# Substitutions in a minibinder against VirK

The target is the VirK protein from Legionellaceae.

Target sequence: MYQPINKLFFYFLASISAPVFASEFAPIEINLDPNKPVILANTNKQIISMLCEVHAVSSAKNSISIQIVSGKGKFNGTTFKQGDYLVWTLTNMQQIPVVADPGTKAQVTDLGTHAVKALCY

Starting binder sequence: SVHMSPEEERYYRELMRLYNSIKSEDIKGRAYVGILRVLAKEAHRIKGKLGLIKLSEREMMRIFIKNLPEVIEVAKELLEEDEEERRRRGE

In silico complex, binder last:
Amino acid sequence: MYQPINKLFFYFLASISAPVFASEFAPIEINLDPNKPVILANTNKQIISMLCEVHAVSSAKNSISIQIVSGKGKFNGTTFKQGDYLVWTLTNMQQIPVVADPGTKAQVTDLGTHAVKALCY
Amino acid sequence: SVHMSPEEERYYRELMRLYNSIKSEDIKGRAYVGILRVLAKEAHRIKGKLGLIKLSEREMMRIFIKNLPEVIEVAKELLEEDEEERRRRGE
Repeated sequence: MYQPINKLFFYFLASISAPVFASEFAPIEINLDPNKPVILANTNKQIISMLCEVHAVSSAKNSISIQIVSGKGKFNGTTFKQGDYLVWTLTNMQQIPVVADPGTKAQVTDLGTHAVKALCY
Repeated sequence: SVHMSPEEERYYRELMRLYNSIKSEDIKGRAYVGILRVLAKEAHRIKGKLGLIKLSEREMMRIFIKNLPEVIEVAKELLEEDEEERRRRGE
């Protein structure tokens, strides 16, 4: 008898990611290179609330995926929780409020062909 | 939960077999990103939005299952690349 696929797919996504580059959700600078998933986590005991400014090399179509592995919060006004998958088309100099509860973990992947940087205050 | 037909279960198992056969971690990572691109493309097609799209786990699974043939082709192409690289290195 085969298990319900929802949990298996979630573990598939979470368990096969590239090596973790960051173990703490740093609010200063986040670099996203094409084809290199990054794990971002709030390891603090407090809610993280910051405003992130997007820096993209070109005006091209820059997309990122955000897989919410655990926790909850808000990304650009949209609430998210464990298991959610967010896809976002970025524009240069876009400002994005981000709120992440303690224990929130997300895998972020640059789906485009250009690097994307987020500067978060 | 999302139900899978026996046919869809066979496709999923084939994907896992192909993916787990890739030896290079770099190529395995590229296979993973290719799968995410299929999901993102379908999310934009279905939702018709530019900007932020949110998919529940259920929605994400439905898109993944429906597009297993395309996802399998991504994995096959990268497995072939992995095997060719191994042959060049004598592995």

All structures and outcomes here are computed predictions, not laboratory measurements.

## 1. R13E and Y32H

The starting binder is the first template, the design on which variants are built and judged. R13E changes a residue with no steady target contact, while Y32H replaces a tyrosine that touches target Leu13 and Pro37 and hydrogen-bonds to Gln107. Per the model, the pair probably impairs recognition severely. No reliable complex emerges. The smaller, more polar ring or the charge reversal could be responsible.

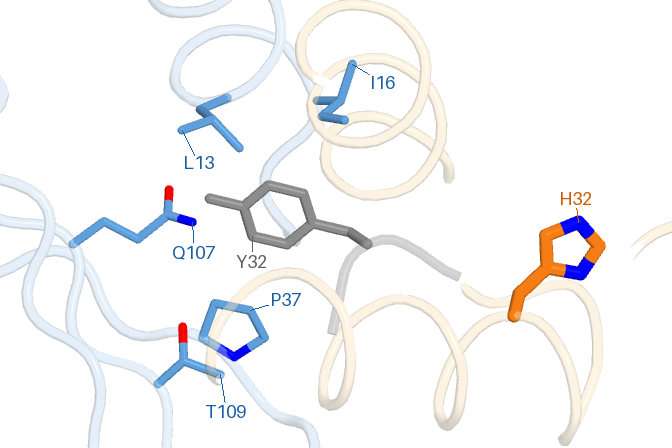
Y32H overlaid on the template pose, with the old side chain gray, the new one orange, and target residues including Leu13, Pro37 and Gln107 blue. Throughout, dashed lines are the polar contacts of just the one model drawn; the text counts only contacts that most of the models share.

## 2. R13A and L55G

R13A accompanies L55G in the binder's strand, where Leu55 meets target Tyr85 through both packing and a backbone hydrogen bond. With both substitutions, the binder is predicted to bind far worse. Its placement becomes uncertain. Glycine may loosen the strand as well as remove packing, although both variants so far also lose Arg13.

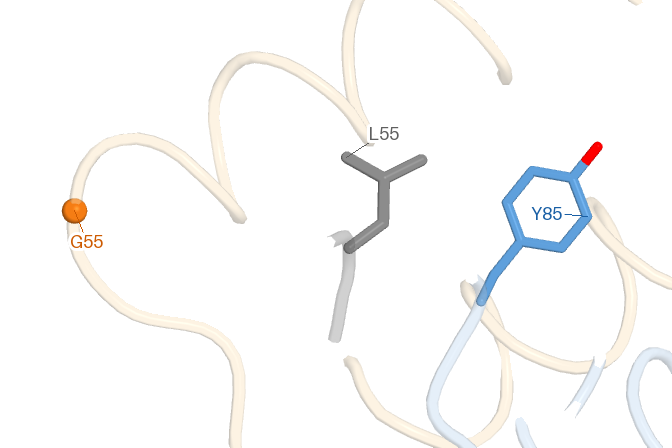
L55G overlaid on the template pose beside target Tyr85.

## 3. K54N

Binder Lys54 lies against target Thr78 and Leu86, hydrogen-bonds to the Thr79 backbone and forms a salt bridge with Asp84. When K54N is applied, predicted contact with the target weakens sharply. No dependable pose remains, probably because neutral asparagine lacks the reach and charge for these interactions.

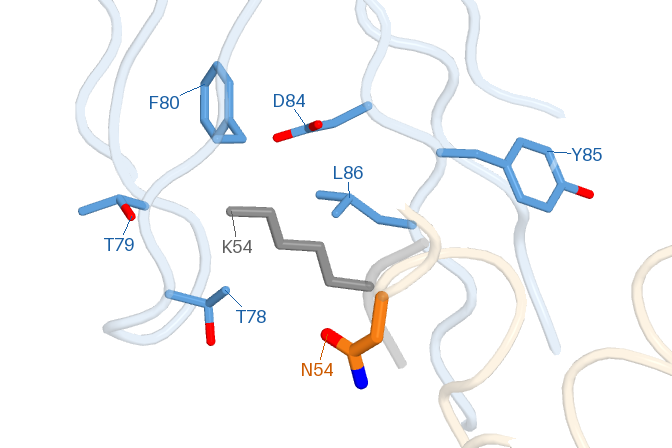
K54N overlaid on the template pose near target Thr78, Thr79, Asp84 and Leu86.

## 4. I35V and K54E

I35V shortens a helix 2 side chain resting on target Phe12, and K54E reverses the charge facing target Asp84. Predicted binding drops steeply. The model cannot place the binder with confidence. Repulsion from Asp84 is plausible, and losing Lys54 is already costly in variant 3, but I35V may contribute.

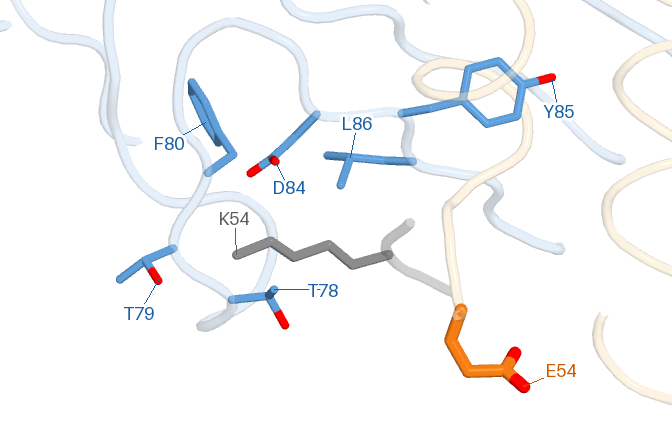
K54E overlaid on the template pose near target Thr78, Asp84 and Leu86.

## 5. H44Q

Binder His44, in helix 2, leans on target Val87. Per the model, H44Q probably lowers affinity greatly. No convincing complex forms, which suggests that flexible glutamine cannot replace a flat ring against this valine.

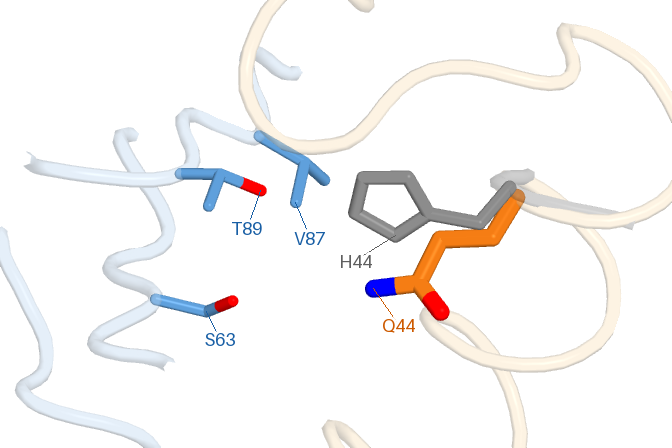
H44Q overlaid on the template pose near target Ser63, Val87 and Thr89.

## 6. Y12L and Y32V

Binder Tyr12 touches target Ile5 and Leu8, while Tyr32 reaches target Leu13, Pro37 and Gln107. Per the model, Y12L with Y32V probably impairs recognition. Leu12 keeps only Ile5, Val32 meets target Ile16 and Pro37, and binder Glu57 picks up target Phe10. The smaller side chains likely cover less of the target's hydrophobic helix, though their separate effects are unknown.

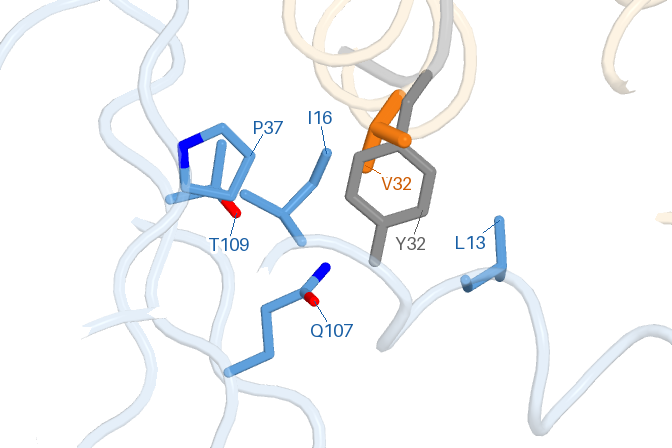
Y32V among target Leu13, Ile16, Pro37 and Gln107.

## 7. I53M and L55V

Binder Ile53 and Leu55 pair through their backbones with target Val87 and Tyr85, and Leu55 also rests against that tyrosine. If I53M and L55V are made, the binder is expected to bind much worse. Its pose is unresolved. Both new residues can still form backbone hydrogen bonds, so side-chain fit at one or both sites is the likelier problem.

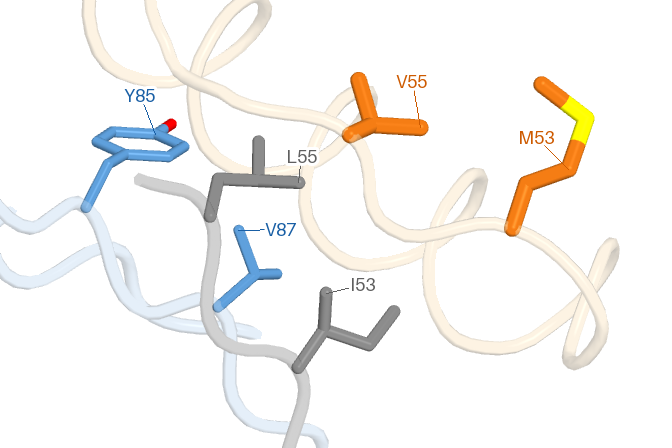
I53M and L55V overlaid on the template pose beside target Tyr85 and Val87.

## 8. I53A

I53A alone trims the strand residue paired with target Val87. With this substitution, modelled contact with the target weakens greatly, and no reliable pose is found. The β-branched isoleucine may hold the strand in shape better than helix-favoring alanine.

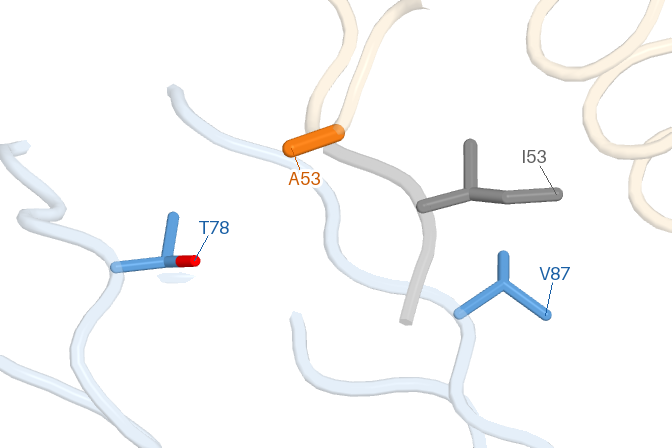
I53A overlaid on the template pose near target Thr78 and Val87.

## 9. I53S

I53S puts a small polar residue at the same site opposite target Val87. Computed binding drops. Ser53 retains the backbone hydrogen bond, but the binder shifts on the target. Isoleucine's bulk probably helps position the strand, although the contacts do not explain why serine costs less than alanine.

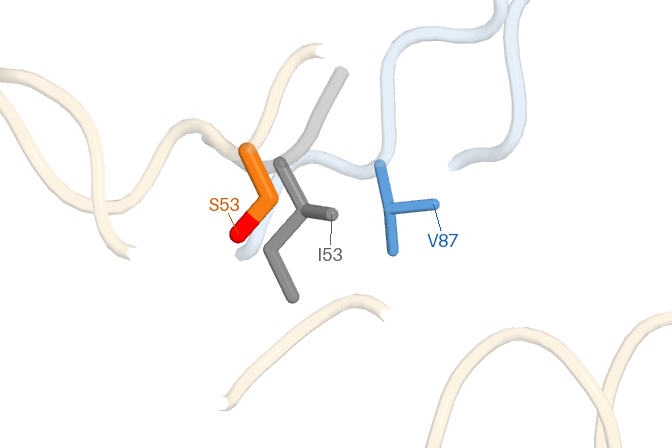
I53S beside target Val87.

## 10. V33I

Binder Val33, in helix 2, touches target Asn35, Pro37 and Thr109. Per the model, V33I probably does not alter affinity. Ile33 keeps Asn35 and Pro37 but loses Thr109, so extra bulk appears to offer nothing. The starting binder remains the template.

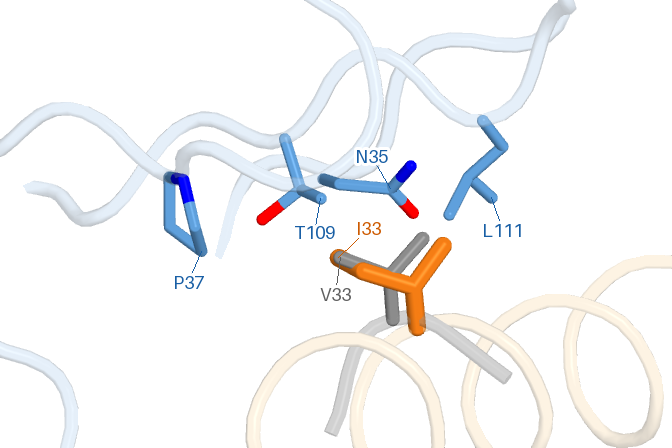
V33I near target Asn35, Pro37 and Thr109.

## 11. R37S and E57D

Binder Arg37 lies along target Leu111 and hydrogen-bonds to its backbone, while Glu57 in helix 3 touches target Asn6 and Gly83. Per the model, R37S with E57D probably impairs recognition. Ser37 only grazes Leu111, and Asp57 scarcely reaches Gly83. Lost reach is a likely cause at either site or both.

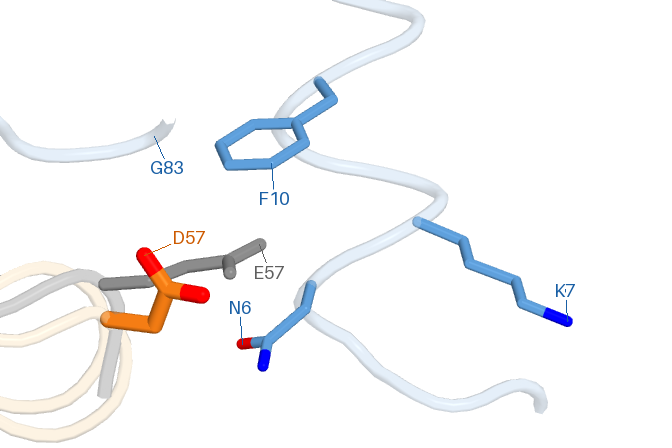
E57D near target Asn6, Lys7, Phe10 and Gly83.

## 12. L50E

Binder Leu50 sits in the loop before the strand, with no steady target contact. If L50E is made, the binder is predicted to bind better. Glu50 forms a salt bridge with target Lys61, apparently giving this loop a useful charge pairing. This variant becomes the template.

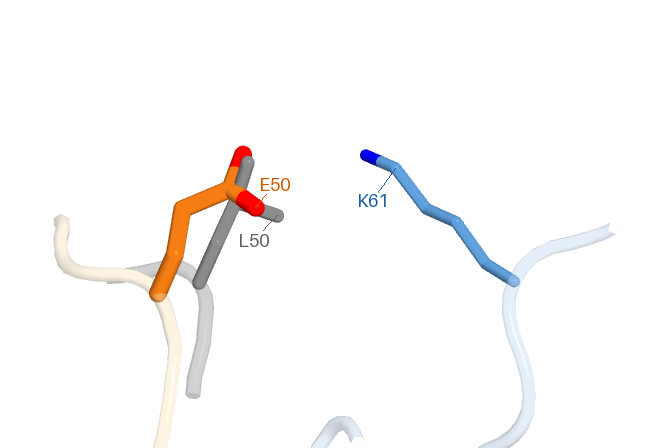
L50E beside target Lys61.

## 13. L15I

Binder Leu15, in helix 1, has no consistent partner on the target. When L15I is applied, predicted binding persists essentially unchanged. Ile15 and binder Ile35 gain contact with target Phe12, while binder Tyr19 and Tyr32 reach target Ile16 and Ser17, respectively. Binder Leu36 and Leu55 lose their packing against target Tyr85, so gains and losses may cancel. The substitution is not kept.

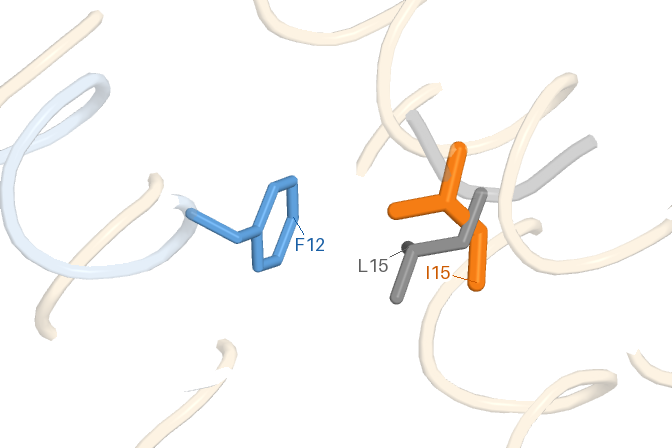
L15I beside target Phe12.

## 14. I53A with Glu50 present

I53A recurs on the template carrying Glu50, where Ile53 still pairs with the backbone of target Val87. Predicted binding drops sharply, again without a dependable pose. The added salt bridge apparently cannot offset the loss of isoleucine from the strand.

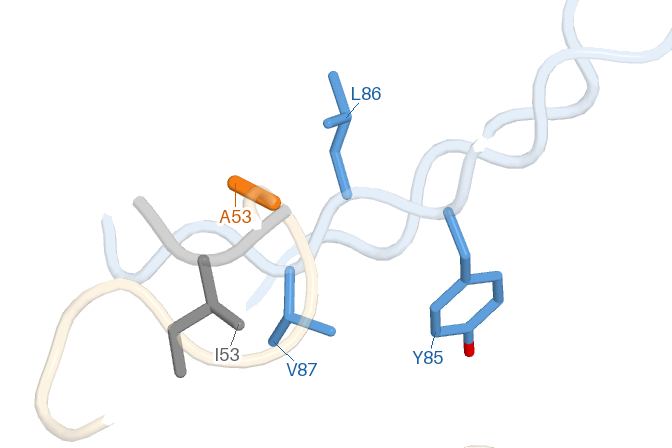
I53A overlaid on the template pose near target Tyr85, Leu86 and Val87.

## 15. Y32F

In this template, binder Tyr32 touches target Phe12, Leu13 and Pro37 and hydrogen-bonds to Gln67 and Gln107. Per the model, Y32F probably leaves affinity about the same. Phe32 loses the hydrogen bonds but sits against Leu13, Pro37 and Gln107. A large aromatic ring thus seems more important than the hydroxyl, consistent with the histidine and valine variants. The template keeps Tyr32.

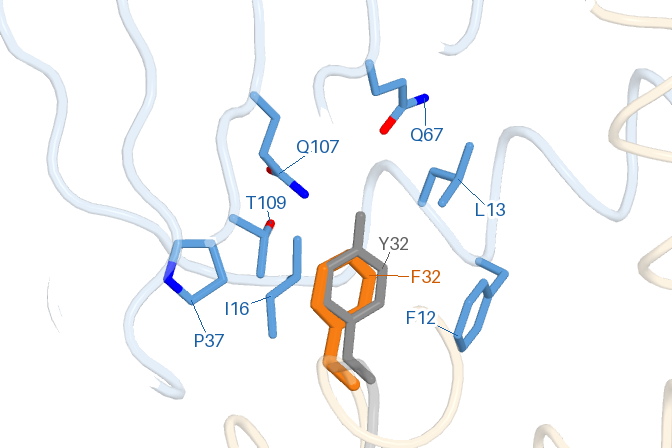
Y32F among target Phe12, Leu13, Pro37, Gln67 and Gln107.

## 16. M60L

Binder Met60, in helix 3, rests on target Tyr85. Per the model, M60L probably leaves recognition intact. Leu60 keeps that contact, and binder Lys49 gains a backbone hydrogen bond to target Thr89. Either hydrophobic side chain seems adequate against the ring, and Met60 stays.

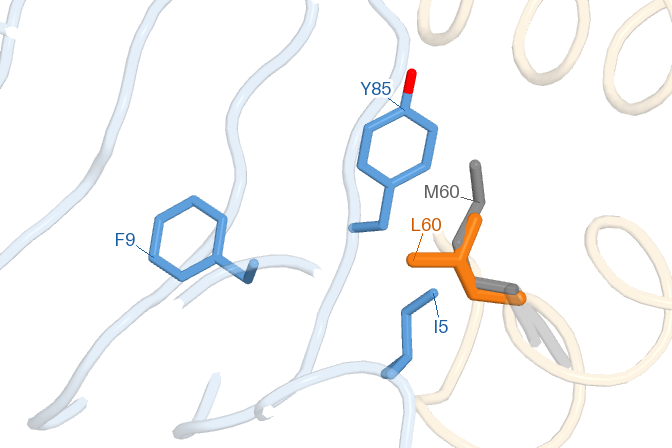
M60L near target Ile5, Phe9 and Tyr85.

## 17. V33A

V33A shrinks the binder residue facing target Asn35, Pro37 and Thr109. With this substitution, the binder is expected to bind better. Ala33 touches only Asn35. Elsewhere, binder Met61 gains target Phe9, and binder Arg37 loses a hydrogen bond to the target Gly112 backbone. Alanine may favor the helix or let it settle more comfortably, though the contacts give no clear explanation. This variant becomes the template.

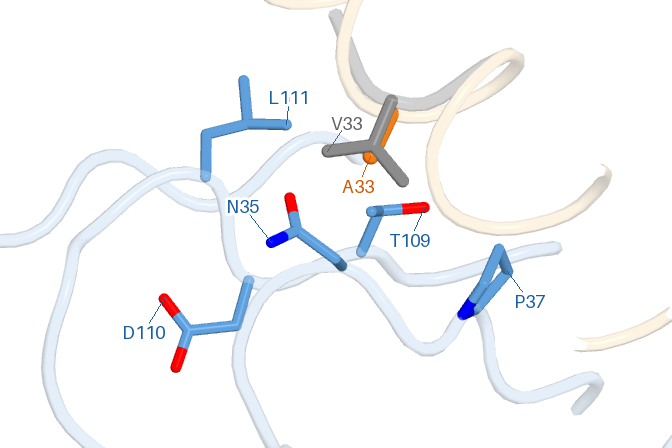
V33A near target Asn35, Pro37 and Thr109.

## 18. G29S and I46V

Both sites lie in binder helix 2, where Gly29 just brushes target Asn35 and Pro37 and Ile46 has no steady target contact. When G29S and I46V are applied, predicted contact with the target strengthens. Ser29 hydrogen-bonds to the Asn35 backbone, while Val46 remains without a partner. The new bond is a plausible cause, but neither substitution is tested alone. Both enter the template.

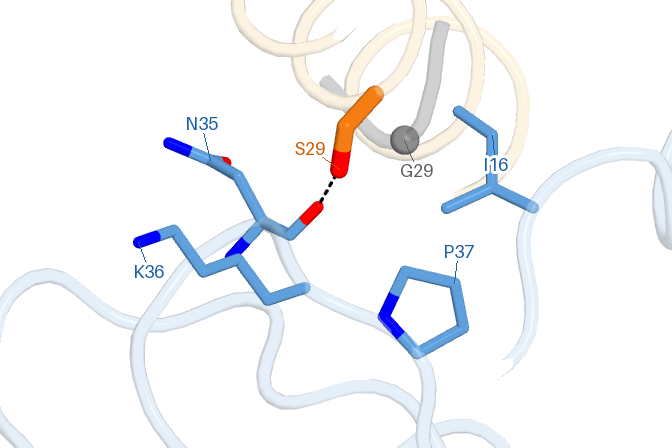
G29S near target Ile16, Asn35, Lys36 and Pro37.

## 19. Y19F

Binder Tyr19, in helix 1, lies against target Phe12. Given Y19F, computed binding stays level. Phe19 preserves the ring contact, so the hydroxyl seems dispensable. Binder Ser29 loses its hydrogen bond to target Asn35, a reason for caution in crediting that bond for the previous gain. The template keeps Tyr19.

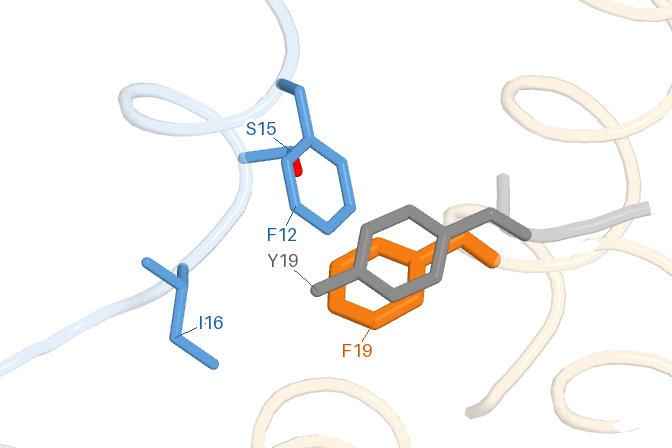
Y19F near target Phe12, Ser15 and Ile16.

## The resulting design

Variant 18 is the best overall, carrying G29S, V33A, I46V and L50E. It is predicted to bind far better than the starting binder, with a confidently modelled interface.

Final binder sequence: SVHMSPEEERYYRELMRLYNSIKSEDIKSRAYAGILRVLAKEAHRVKGKEGLIKLSEREMMRIFIKNLPEVIEVAKELLEEDEEERRRRGE

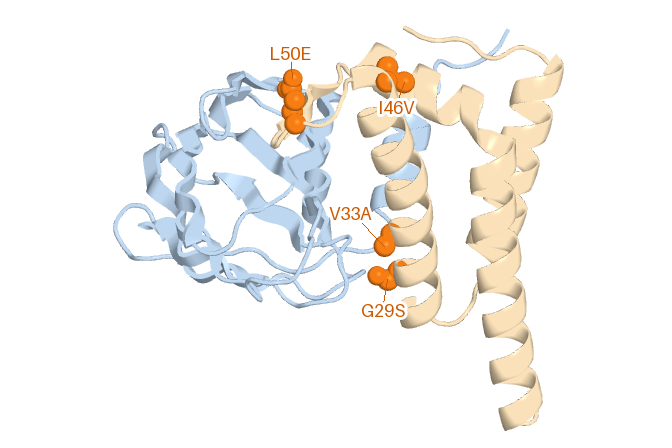
The whole final complex, with the target pale blue, the binder pale orange and side chains that differ from the start as orange spheres.

## What VirK wants from a binder

The predictions favor a binder strand whose backbone, at positions 51, 53 and 55, pairs with target Thr89, Val87 and Tyr85. Single substitutions support a bulky, branched Ile53, a long, positive Lys54 near target Asp84, and the His44 ring against target Val87. Leu55 also appears worth keeping, although it is only changed in pairs.

Along the target's hydrophobic helix, the favored designs place aromatic rings at binder positions 12, 19 and 32 and hydrophobic side chains at 60 and 61. Phenylalanine serves about as well as tyrosine at 19 or 32, as does leucine for methionine at 60.

Near target Asn35, the predictions prefer a small alanine at binder position 33, and Ser29 in combination with Val46. They also favor glutamate at 50, although its salt bridge to target Lys61 is not among the final design's contacts.

They disfavor small residues at binder position 53, asparagine at 54 and glutamine at 44. Paired substitutions also argue, less directly, against an acidic residue at 54, losing Arg13, or shrinking the side chains at 12, 32, 37, 55 and 57.